Researcher: The target is urease subunit gamma from Sinorhizobium fredii: MNLTPREKDKLLISMAAMVARRRLERGVKLNHPEAIALITDFVVEGARDGRSVAELMEAGAHVLTRDQVMEGIAEMIHDIQIEATFPDGTKLVTVHEPIR

The starting antibody Fv, numbered sequentially along each chain, is: VH: EVQLVESGGGLVQPGGSLRLSCAASGFDIGDYAMNWVRQAPGKGLEWVGEILHFLLARTTHYAESVKGRFTISRDDSKNSLYLQMNSLKTEDTAVYYCARMIRDGLEFFGEPDLDEPWGQGTTVTVSS VL: DIVMTQTPLSLSVTPGQPASISCKSSQSVLKVEGKILLNWVLQKPGQSPQRLIYELSTRLSGVPDRFSGSGSGTDFTLKISRVEAEDVGVYYCMQSGRIKTFGQGTKLEIK

Predicted complex (target, then binder):
């Protein structure tokens, strides 16, 4: 498999999101990288589905609640900035206060 | 064998710009959060900011004193960390250190590297 | 804005005697995954800083066990059970939430 470093990073994030989703389904609270990966994957997949930047900024802040993450994780994450590819090009999506 | 080496310090006038570099060897910078810390002459340590690794979206955080003027970036392919300093003030005069710090409560698989290299520092002097 | 206040600011110790440094925060230091984000950093004369302790009480590699950290909430302590000549320098507490802040430093000297 001939992947660029950026493509390898994307696969690792996608794998982390799959692990995080399975843990969340079992009622396991997520740690910092799991929370980031799950929200990042939501935004990246939404962009590929053609949802707008504005829609994803808002919806990304509703992917996880405080009760779904481990103690202190919400306070460690102020913003997540995600470079995502939309049908019309690559754009930056910023999710503010992603865990409420 | 594990080293961080800062460069790019020098004398600059107030309002000027300077770009610091931090070259890493003996480890892959891409796996770690990286930090800048400064120390004014005869003063204590002041944290400047950090940039997280790719699993944490390479998020940056800055001290209030530099927010909006300084930008931290990384080039993992060159194993290097950068600090772009704009709108420099005399209060920014300091020795600038780069450091690899263990990330508290942020380990994905629980395999911490307890080694924390700091560079030797590079001196920035902002004066007329 | 979490302020870290150290006492004493200067400490002179006879070799072999214990030393204790207090650090107080203006608000509770963040706890993440059951771990309090309180750190101790040493800068020896003419050298770069080095972190000694993270997550309240965990020593980094190569840090002697005569160094111990403790505390809770807003009150934290670094203890050195037997001070050695090599321990000379300035000790800083640091909280490492999203924004990191240092105390003023405590200079440790040998009598």
């Amino acid at each position: 498999m001939n992947l660029t470093p950026r493509e390898k990073d994307k696969l690792l994030i996608s794998m982390a999101a799959m692990v995080a989703r399975r843990r969340l389904e079992r009622g396991v609270k997520l740690n910092h990288p799991e929370a980031i990966a799950l929200i990042t994957d939501f935004v990246v997949e939404g962009a590929r589905d053609g949802r707008s930047v504005a829609e994803l900024m808002e919806a990304g802040a509703h992917v996880l609640t405080r009760d779904q993450v481990m103690e202190g994780i919400a306070e460690m994450i102020h913003d997540i900035q995600i470079e995502a590819t939309f049908p019309d090009g690559t754009k930056l999506v910023t999710v503010h206060e992603p865990i409420r | 064998e594990v080293q961080l080496v800062e460069s790019g310090g020098g004398l600059v006038q107030p309002g000027g710009s300077l770009r610091l570099s931090c070259a890493a060897s003996g480890f892959d910078i891409g796996d770690y959060a990286m930090n800048w810390v400064r120390q004014a002459p005869g003063k204590g340590l002041e944290w400047v900011g950090e940039i997280l690794h790719f699993l944490l979206a390479r998020t940056t955080h800055y001290a209030e004193s530099v927010k909006g003027r300084f930008t931290i970036s990384r080039d993992d392919s060159k194993n290097s960390l950068y600090l772009q300093m704009n709108s420099l003030k005399t209060e920014d005069t300091a020795v600038y250190y780069c450091a690899r710090m263990i990330r508290d409560g942020l380990e994905f698989f629980g395999e911490p590297d307890l080694d924390e290299p700091w560079g030797q520092g590079t001196t920035v002097t902002v004066s007329s | 804005d979490i302020v870290m206040t150290q006492t004493p600011l200067s400490l002179s110790v006879t070799p072999g005697q214990p030393a204790s440094i207090s650090c107080k925060s203006s608000q509770s230091v963040l706890k993440v995954e059951g771990k309090i984000l309180l750190n101790w950093v040493l800068q020896k004369p003419g050298q770069s800083p080095q972190r000694l302790i993270y997550e309240l009480s965990t020593r980094l590699s190569g840090v002697p066990d005569r160094f111990s950290g403790s505390g809770s909430g807003t009150d934290f302590t670094l203890k050195i059970s037997r001070v050695e000549a090599e321990d000379v320098g300035v000790y800083y507490c640091m909280q490492s939430g999203r924004i990191k802040t240092f105390g003023q430093g405590t200079k440790l000297e040998i009598k």

Where does it sit?

Modeller: Every structure and binding outcome here is a computer prediction, not a measurement. Heavy-chain CDR-H2 and CDR-H3 cover the target helices carrying Ile13 and Pro33, while light-chain CDR-L1 and CDR-L3 follow target Met70 to His78.

Researcher: The first step is heavy-chain G30R and F108W with light-chain R98S. Gly30 has no steady contact, Phe108 rests on target Ala16, Pro33 and Glu34, and Arg98 hydrogen-bonds to target His78. Is binding preserved, improved or reduced?

Modeller: Preserved, by prediction, so the start remains the parent sequence, the design each step builds on. Arg30 forms a salt bridge with target Asp9, the larger Trp108 adds target Val19, and Ser98 keeps the hydrogen bond. The extra contacts bring no evident benefit.

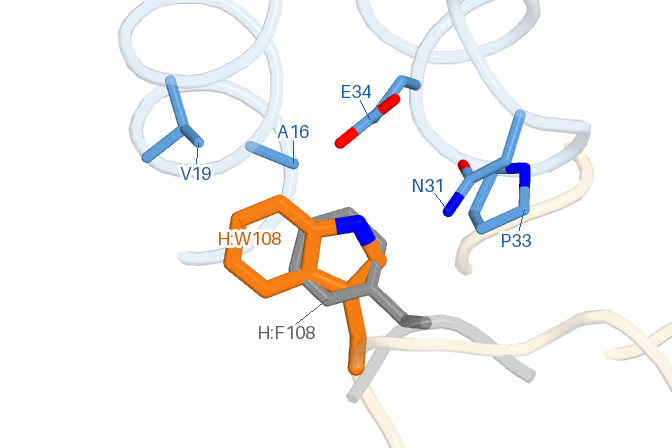
Heavy-chain F108W, old side chain gray and new orange, beside target Ala16, Val19, Pro33 and Glu34 in blue. Here and below, any dashes link polar atoms that lie close in one sampled model; the discussion ignores those that don't recur across predictions.

Researcher: Heavy-chain Arg103 grazes target His32. Should I worry about heavy-chain R103K and F108W with light-chain R98S?

Modeller: No, predicted binding is about unchanged, and the parent sequence stays. Lys103 brushes target Met76, Trp108 packs only against target Pro33, and Ser98 still bonds to target His78.

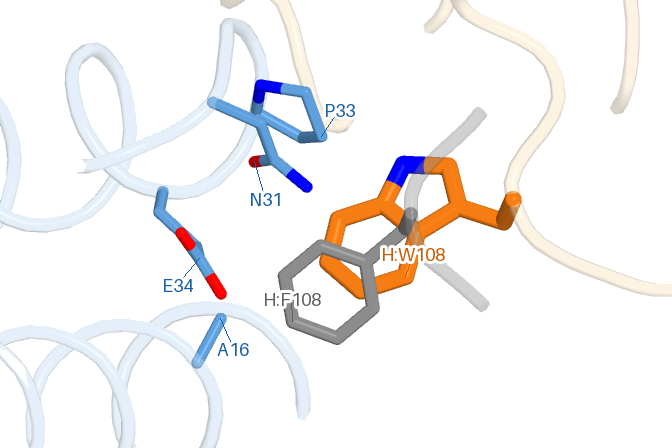
Heavy-chain F108W near target Ala16, Pro33 and Glu34.

Researcher: Assess heavy-chain L55N with light-chain K31S and G97L. Leu55 skims target Ile13, Pro33 and Ile36, Lys31 lies against target Glu71, and Gly97 grazes target Met76.

Modeller: Expected to lose much affinity. The antibody cannot be placed reliably. Polar asparagine may suit that greasy patch poorly, or leucine may crowd the glycine's space.

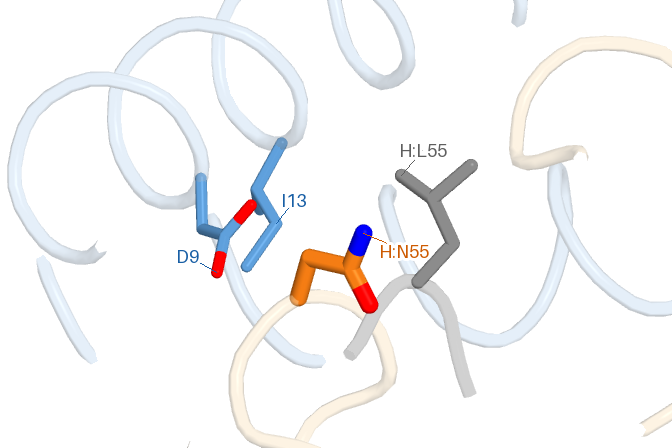
Heavy-chain L55N near target Asp9 and Ile13.

Researcher: What happens to binding after heavy-chain I29L, L52W and L106I with light-chain R98S? Leu106 touches target His32 and Arg98 target His78; the others lack steady contacts.

Modeller: It is predicted to be preserved, and nothing carries forward. Trp52 reaches target His32 and Met76, and Ser98 also meets that methionine, but Ile106 loses its contact. Gains and losses may cancel.

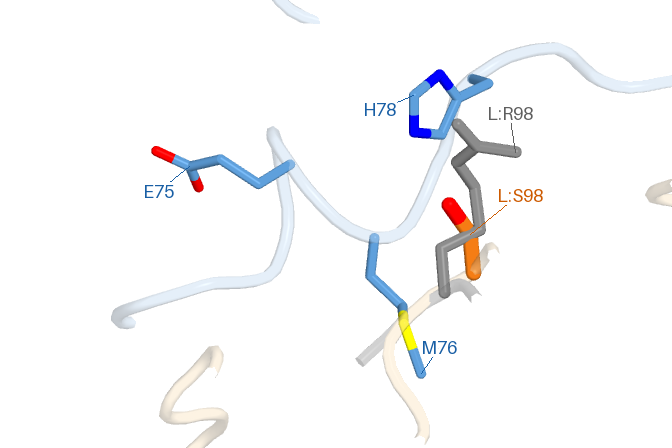
Light-chain R98S near target Glu75, Met76 and His78.

Researcher: Could heavy-chain L56W and R58N with light-chain V32S and S96F wreck binding? Leu56 covers target His32, Pro33 and Ile36, and Arg58 pairs with target Asp9. Val32 rests on target Gly72 and Met76, and Ser96 grazes the latter.

Modeller: Yes, binding is predicted to worsen greatly, with no dependable arrangement. Removing a charge pair and a hydrophobic contact while adding two bulky rings could explain it.

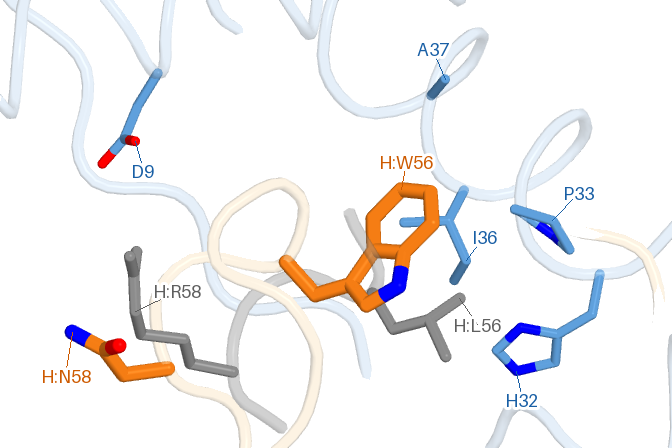
Heavy-chain L56W and R58N near target Asp9, His32 and Ile36.

Researcher: Do heavy-chain G30R, R103L and E107D gain or lose affinity? Gly30 has no steady partner, Arg103 skims target His32, and Glu107 skims target Asn31 and Pro33.

Modeller: Likely neither; predicted affinity holds, and the parent sequence stays. Arg30 pairs with target Asp9, Asp107 makes a backbone hydrogen bond with target Asn31, and Leu103 finds no partner. Again, added polar contacts do not amount to a gain.

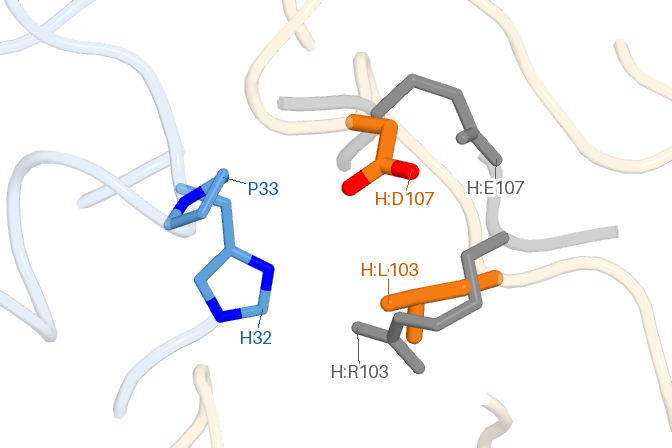
Heavy-chain E107D and R103L near target His32 and Pro33.

Researcher: How does binding fare with heavy-chain F54N and R58Y plus light-chain K31Y? Phe54 lies on target Asp9, Leu12 and Ile13, Arg58 pairs with that aspartate, and Lys31 touches target Glu71.

Modeller: It is sharply reduced in the prediction, and no trustworthy complex emerges. Losing both aromatic packing and a salt bridge on one target helix is a plausible cause.

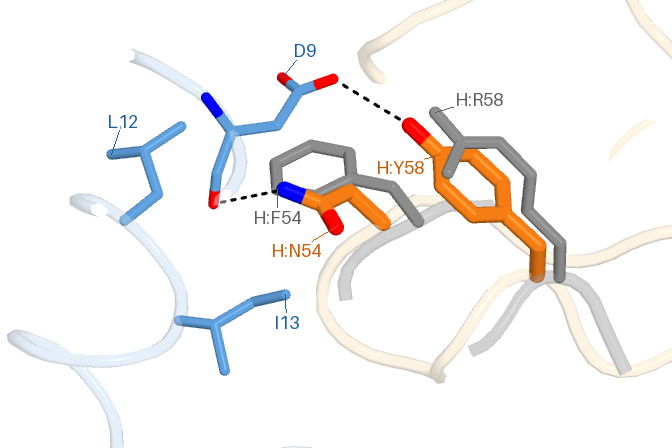
Heavy-chain F54N and R58Y near target Asp9, Leu12 and Ile13.

Researcher: Should I worry about heavy-chain H53E, D104E and E111Y with light-chain R98S? Only Arg98 has a steady contact, with target His78.

Modeller: No, these should enhance predicted binding, and the variant becomes the parent sequence. Ser98 hydrogen-bonds to target His78 and the Glu75 backbone and packs against target Met76. Heavy-chain Phe54 moves onto target Pro33 and Ile36. A short hydroxyl side chain seems to fit here, but earlier steps containing R98S are neutral, so the heavy-chain swaps, still out of contact, may help indirectly.

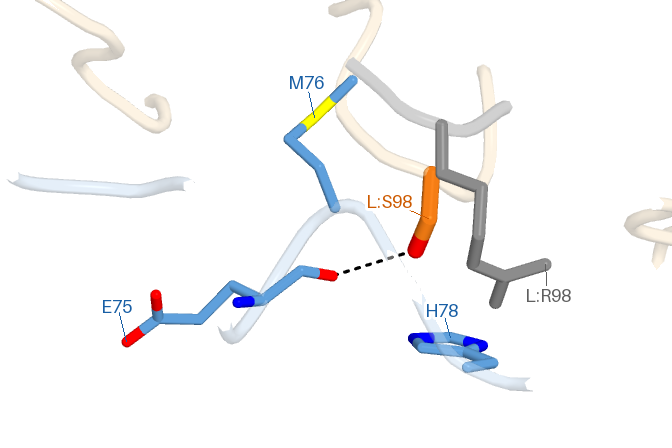
Light-chain R98S beside target Glu75, Met76 and His78.

Researcher: Assess heavy-chain G30R, R103K and F108W. Gly30 remains unengaged, Arg103 now grazes target Met76, and Phe108 rests on target Pro33.

Modeller: Expected to gain affinity, and all three carry forward. Lys103 packs against target Met76, and Trp108 spans target Ala16, Pro33 and Glu34, while Arg30 has no steady partner. Broader packing may be responsible, though these swaps appear in neutral steps earlier, so the background probably matters.

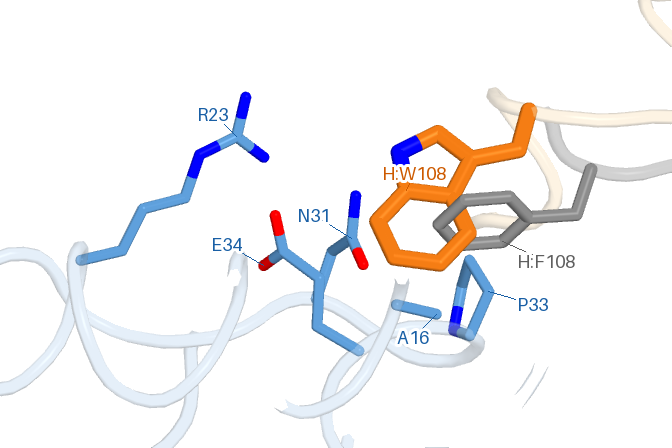
Heavy-chain F108W near target Ala16, Arg23, Pro33 and Glu34.

Researcher: Is binding preserved, improved or reduced following heavy-chain L55F, E107D and W108F? Leu55 touches target Asp9, Leu12 and Ile13, Glu107 brushes target Asn31, and Trp108 sits as you describe.

Modeller: Reduced, by prediction. Phe55 keeps the same partners and Asp107 has none, while Phe108 leaves its patch for target Arg23. That displacement may contribute, as may lost packing elsewhere on target Met76 and Ile80.

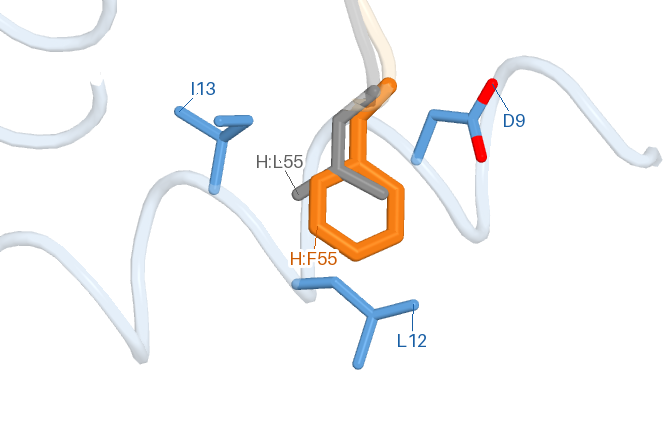
Heavy-chain L55F near target Asp9, Leu12 and Ile13.

Researcher: Are heavy-chain R30S, W108F and Y111E cause for concern? Only Trp108 steadily touches the target, around Pro33.

Modeller: No, they seem to leave predicted binding alone, and the parent sequence stays. Phe108 retains target Ala16, Pro33 and Glu34, and the other two remain unengaged. The smaller ring can apparently suffice.

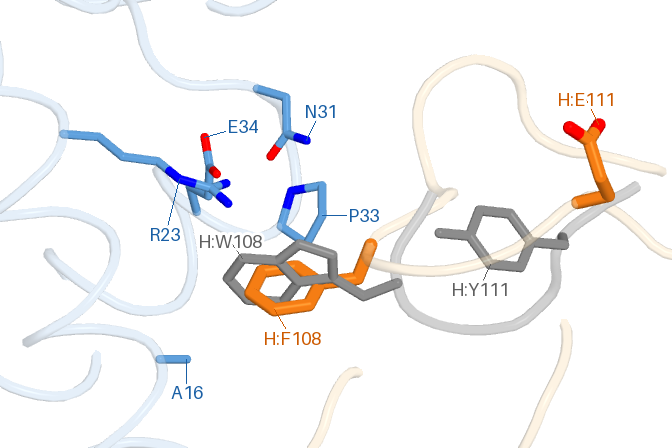
Heavy-chain W108F and Y111E, with target Ala16, Pro33 and Glu34.

Researcher: Assess heavy-chain L55R and T59H with light-chain V32Y and E33Y. Leu55 covers target Asp9, Leu12 and Ile13, Thr59 target Ile80, and Val32 target Gly72 and Met76. Glu33 touches target Met70 and bonds backbone to backbone with target Glu71.

Modeller: Expected to lose a great deal of affinity, with no credible placement. Arginine puts charge against a partly hydrophobic surface, and two tyrosines may overfill a close-fitting loop, but no swap is isolated.

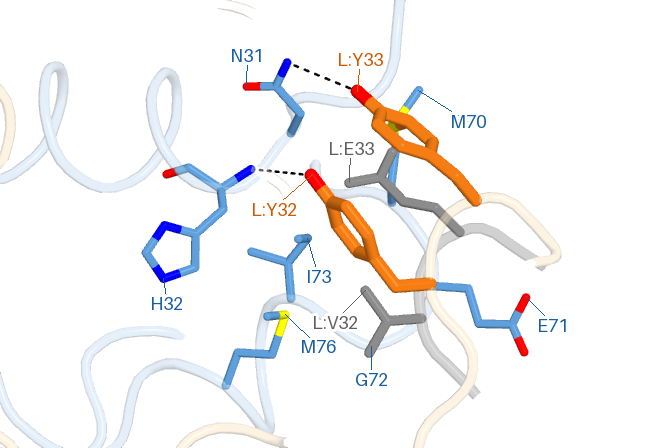
Light-chain V32Y and E33Y near target Met70, Glu71, Gly72 and Met76.

Researcher: What becomes of binding with heavy-chain L106I and E107S plus light-chain T58K? Leu106 rests on target His32, Glu107 skims target Asn31, and Thr58 has no steady contact.

Modeller: It is predicted to improve slightly, giving a new parent sequence. Ile106 keeps target His32, Ser107 brushes target Pro33, and Lys58 stays unengaged. Heavy-chain Trp108 adds target Val19, so the loop may settle a little better.

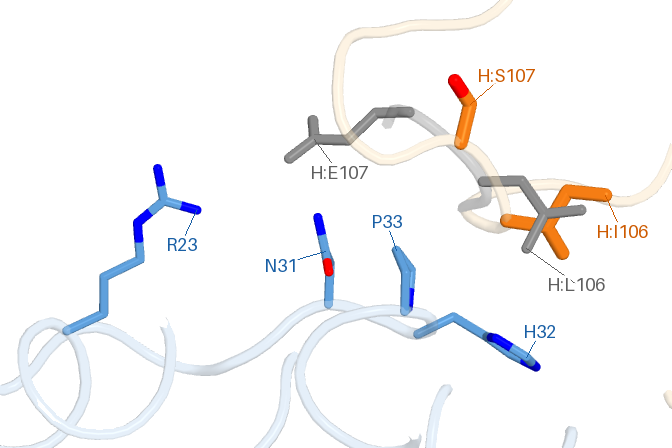
Heavy-chain L106I and E107S near target Asn31, His32 and Pro33.

Researcher: Might heavy-chain A57L, G105E and I106W harm binding? Ala57 meets target Thr40, Gly105 grazes target His32 and Pro33, and Ile106 lies on that histidine.

Modeller: Yes, predicted binding is far worse. All three larger residues find packing, among target His32, Ile36, Met76 and Ile80, but heavy-chain Phe54 loses target Ile13 and Ile36. Heavy-chain Glu53 pairs with target Arg6 yet approaches the like-charged target Glu83. Added bulk may unseat CDR-H2.

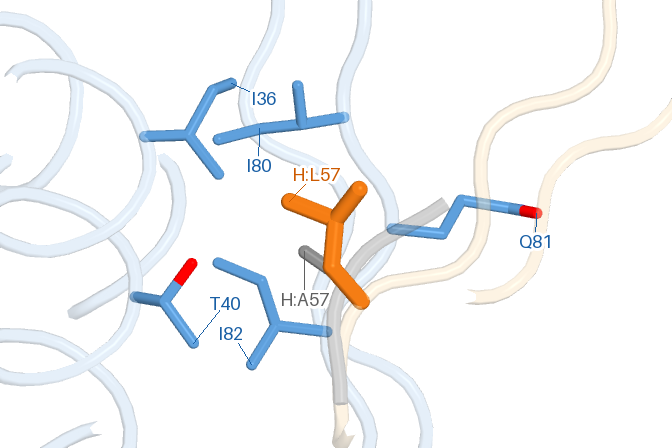
Heavy-chain A57L near target Ile36, Thr40 and Ile80.

Researcher: Do heavy-chain K103Q, I106G and W108F gain or lose affinity? Lys103 touches target Met76, Ile106 target His32, and Trp108 target Ala16, Val19, Pro33 and Glu34.

Modeller: They are expected to lose affinity. Phe108 keeps those partners, but Gln103 and Gly106 only skim the target. Their thinner packing, or glycine's flexibility, may outweigh the loop's new backbone hydrogen bonds.

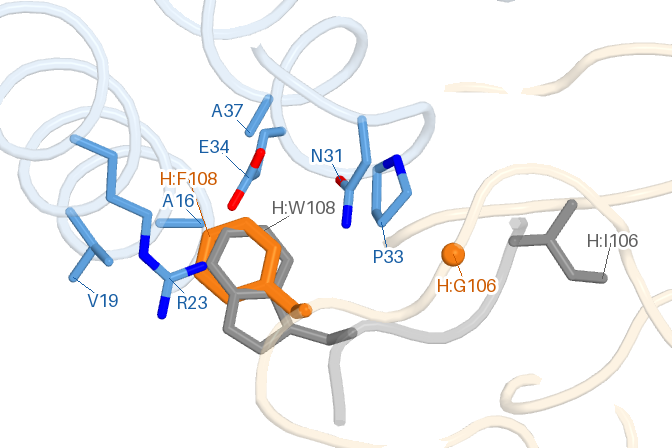
Heavy-chain W108F and I106G near target Val19, Asn31 and Pro33.

Researcher: How does binding respond to heavy-chain E53H, K103P and W108F with light-chain S98R? Glu53 is unengaged, Lys103 and Trp108 sit as before, and Ser98 contacts target Glu75, Met76 and His78.

Modeller: It is predicted to fall steeply, and the antibody shifts. His53 stays unengaged and Phe108 keeps its patch, but Pro103 loses target Met76 and Arg98 retains only target His78. Proline's restricted backbone may distort CDR-H3.

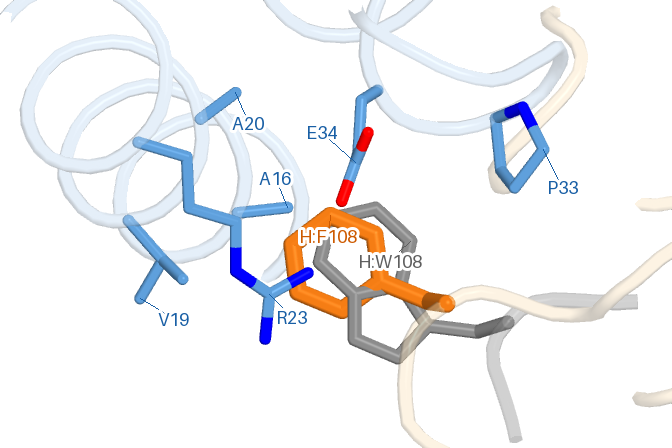
Heavy-chain W108F near target Ala16, Val19, Arg23 and Pro33.

Researcher: Should heavy-chain I106M and W108F with light-chain S98R worry me? The old residues sit around target His32, Pro33 and His78, respectively.

Modeller: Yes, binding is predicted to worsen. Met106 keeps target His32, but Phe108 loses target Ala16 and Val19, and Arg98 lacks serine's hydrogen bonds. Either loss could matter.

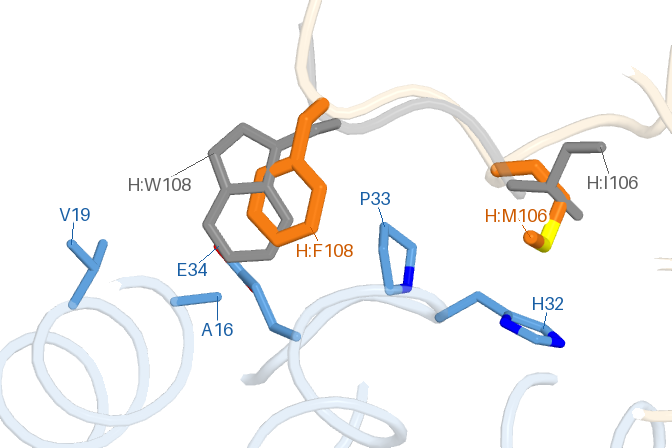
Heavy-chain W108F and I106M near target Val19, His32 and Pro33.

Researcher: Assess heavy-chain F54I, L56W and G105I with light-chain S98Y. Phe54 covers target Ile13, Pro33, Ile36 and Ala37. Leu56 touches target Arg6, Asp9, Lys10 and Ile13 and bonds to the target Glu83 backbone. Gly105 skims target His32 and Pro33, and Ser98 bonds to target Glu75 and His78.

Modeller: Expected to lose affinity. Ile54 keeps only target Ile36, Trp56 moves toward target Thr40 without its backbone bond, Ile105 meets target Met76, and Tyr98 merely packs against target His78. Poorer helix coverage and lost hydrogen bonds probably both contribute.

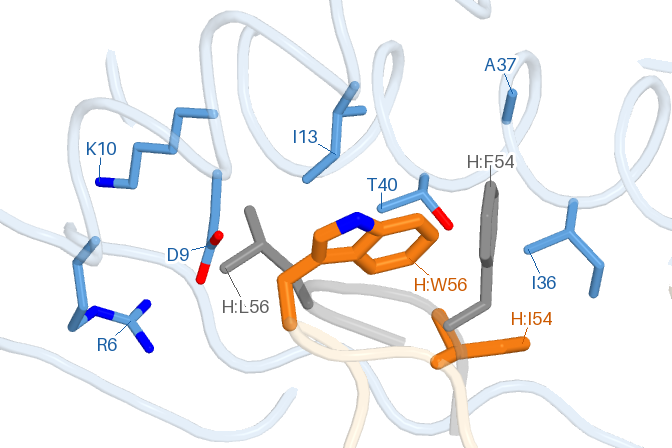
Heavy-chain L56W and F54I near target Asp9, Ile13, Ile36 and Thr40.

Researcher: Which design comes out best?

Modeller: The one carrying heavy-chain G30R, H53E, R103K, D104E, L106I, E107S, F108W and E111Y with light-chain T58K and R98S. Its predicted binding is far better than the start's, with moderate confidence in the interface: VH: EVQLVESGGGLVQPGGSLRLSCAASGFDIRDYAMNWVRQAPGKGLEWVGEILEFLLARTTHYAESVKGRFTISRDDSKNSLYLQMNSLKTEDTAVYYCARMIKEGISWFGYPDLDEPWGQGTTVTVSS VL: DIVMTQTPLSLSVTPGQPASISCKSSQSVLKVEGKILLNWVLQKPGQSPQRLIYELSKRLSGVPDRFSGSGSGTDFTLKISRVEAEDVGVYYCMQSGSIKTFGQGTKLEIK

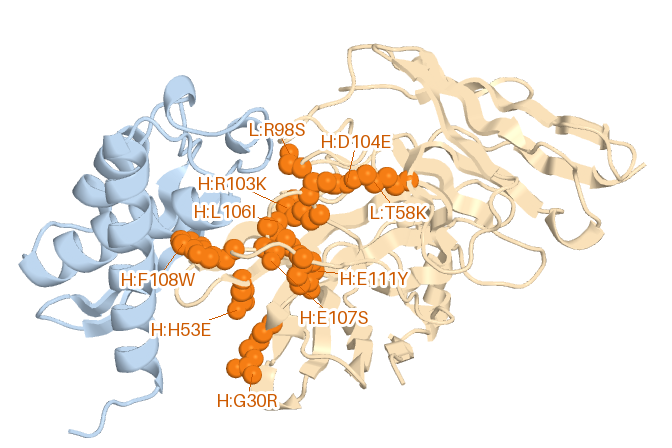
The final complex, target pale blue and binder pale orange, with side chains that differ from the start as orange spheres.

Researcher: What does this target want from a binder?

Modeller: The predictions favor hydrophobic cover on its helices: heavy-chain Phe54, Leu55 and Leu56, an aliphatic residue at 106, and an aromatic at 108, where tryptophan is retained but phenylalanine can serve. Heavy-chain Leu56 and Arg58 also pair their backbones with the target strand at Glu83 and Gln81.

Around target Met76, they favor packing from heavy-chain Lys103 and light-chain Leu30, Val32 and Leu37, with small, polar light-chain Ser98 bonding to target Glu75 and His78.

Since the swaps come in groups, individual preferences are inferences. The predictions disfavor combinations with polar residues at heavy-chain 54 or 55, extra bulk at heavy-chain 56, 57 or 105, proline at heavy-chain 103, glycine at heavy-chain 106, or serine or tyrosine at light-chain 32.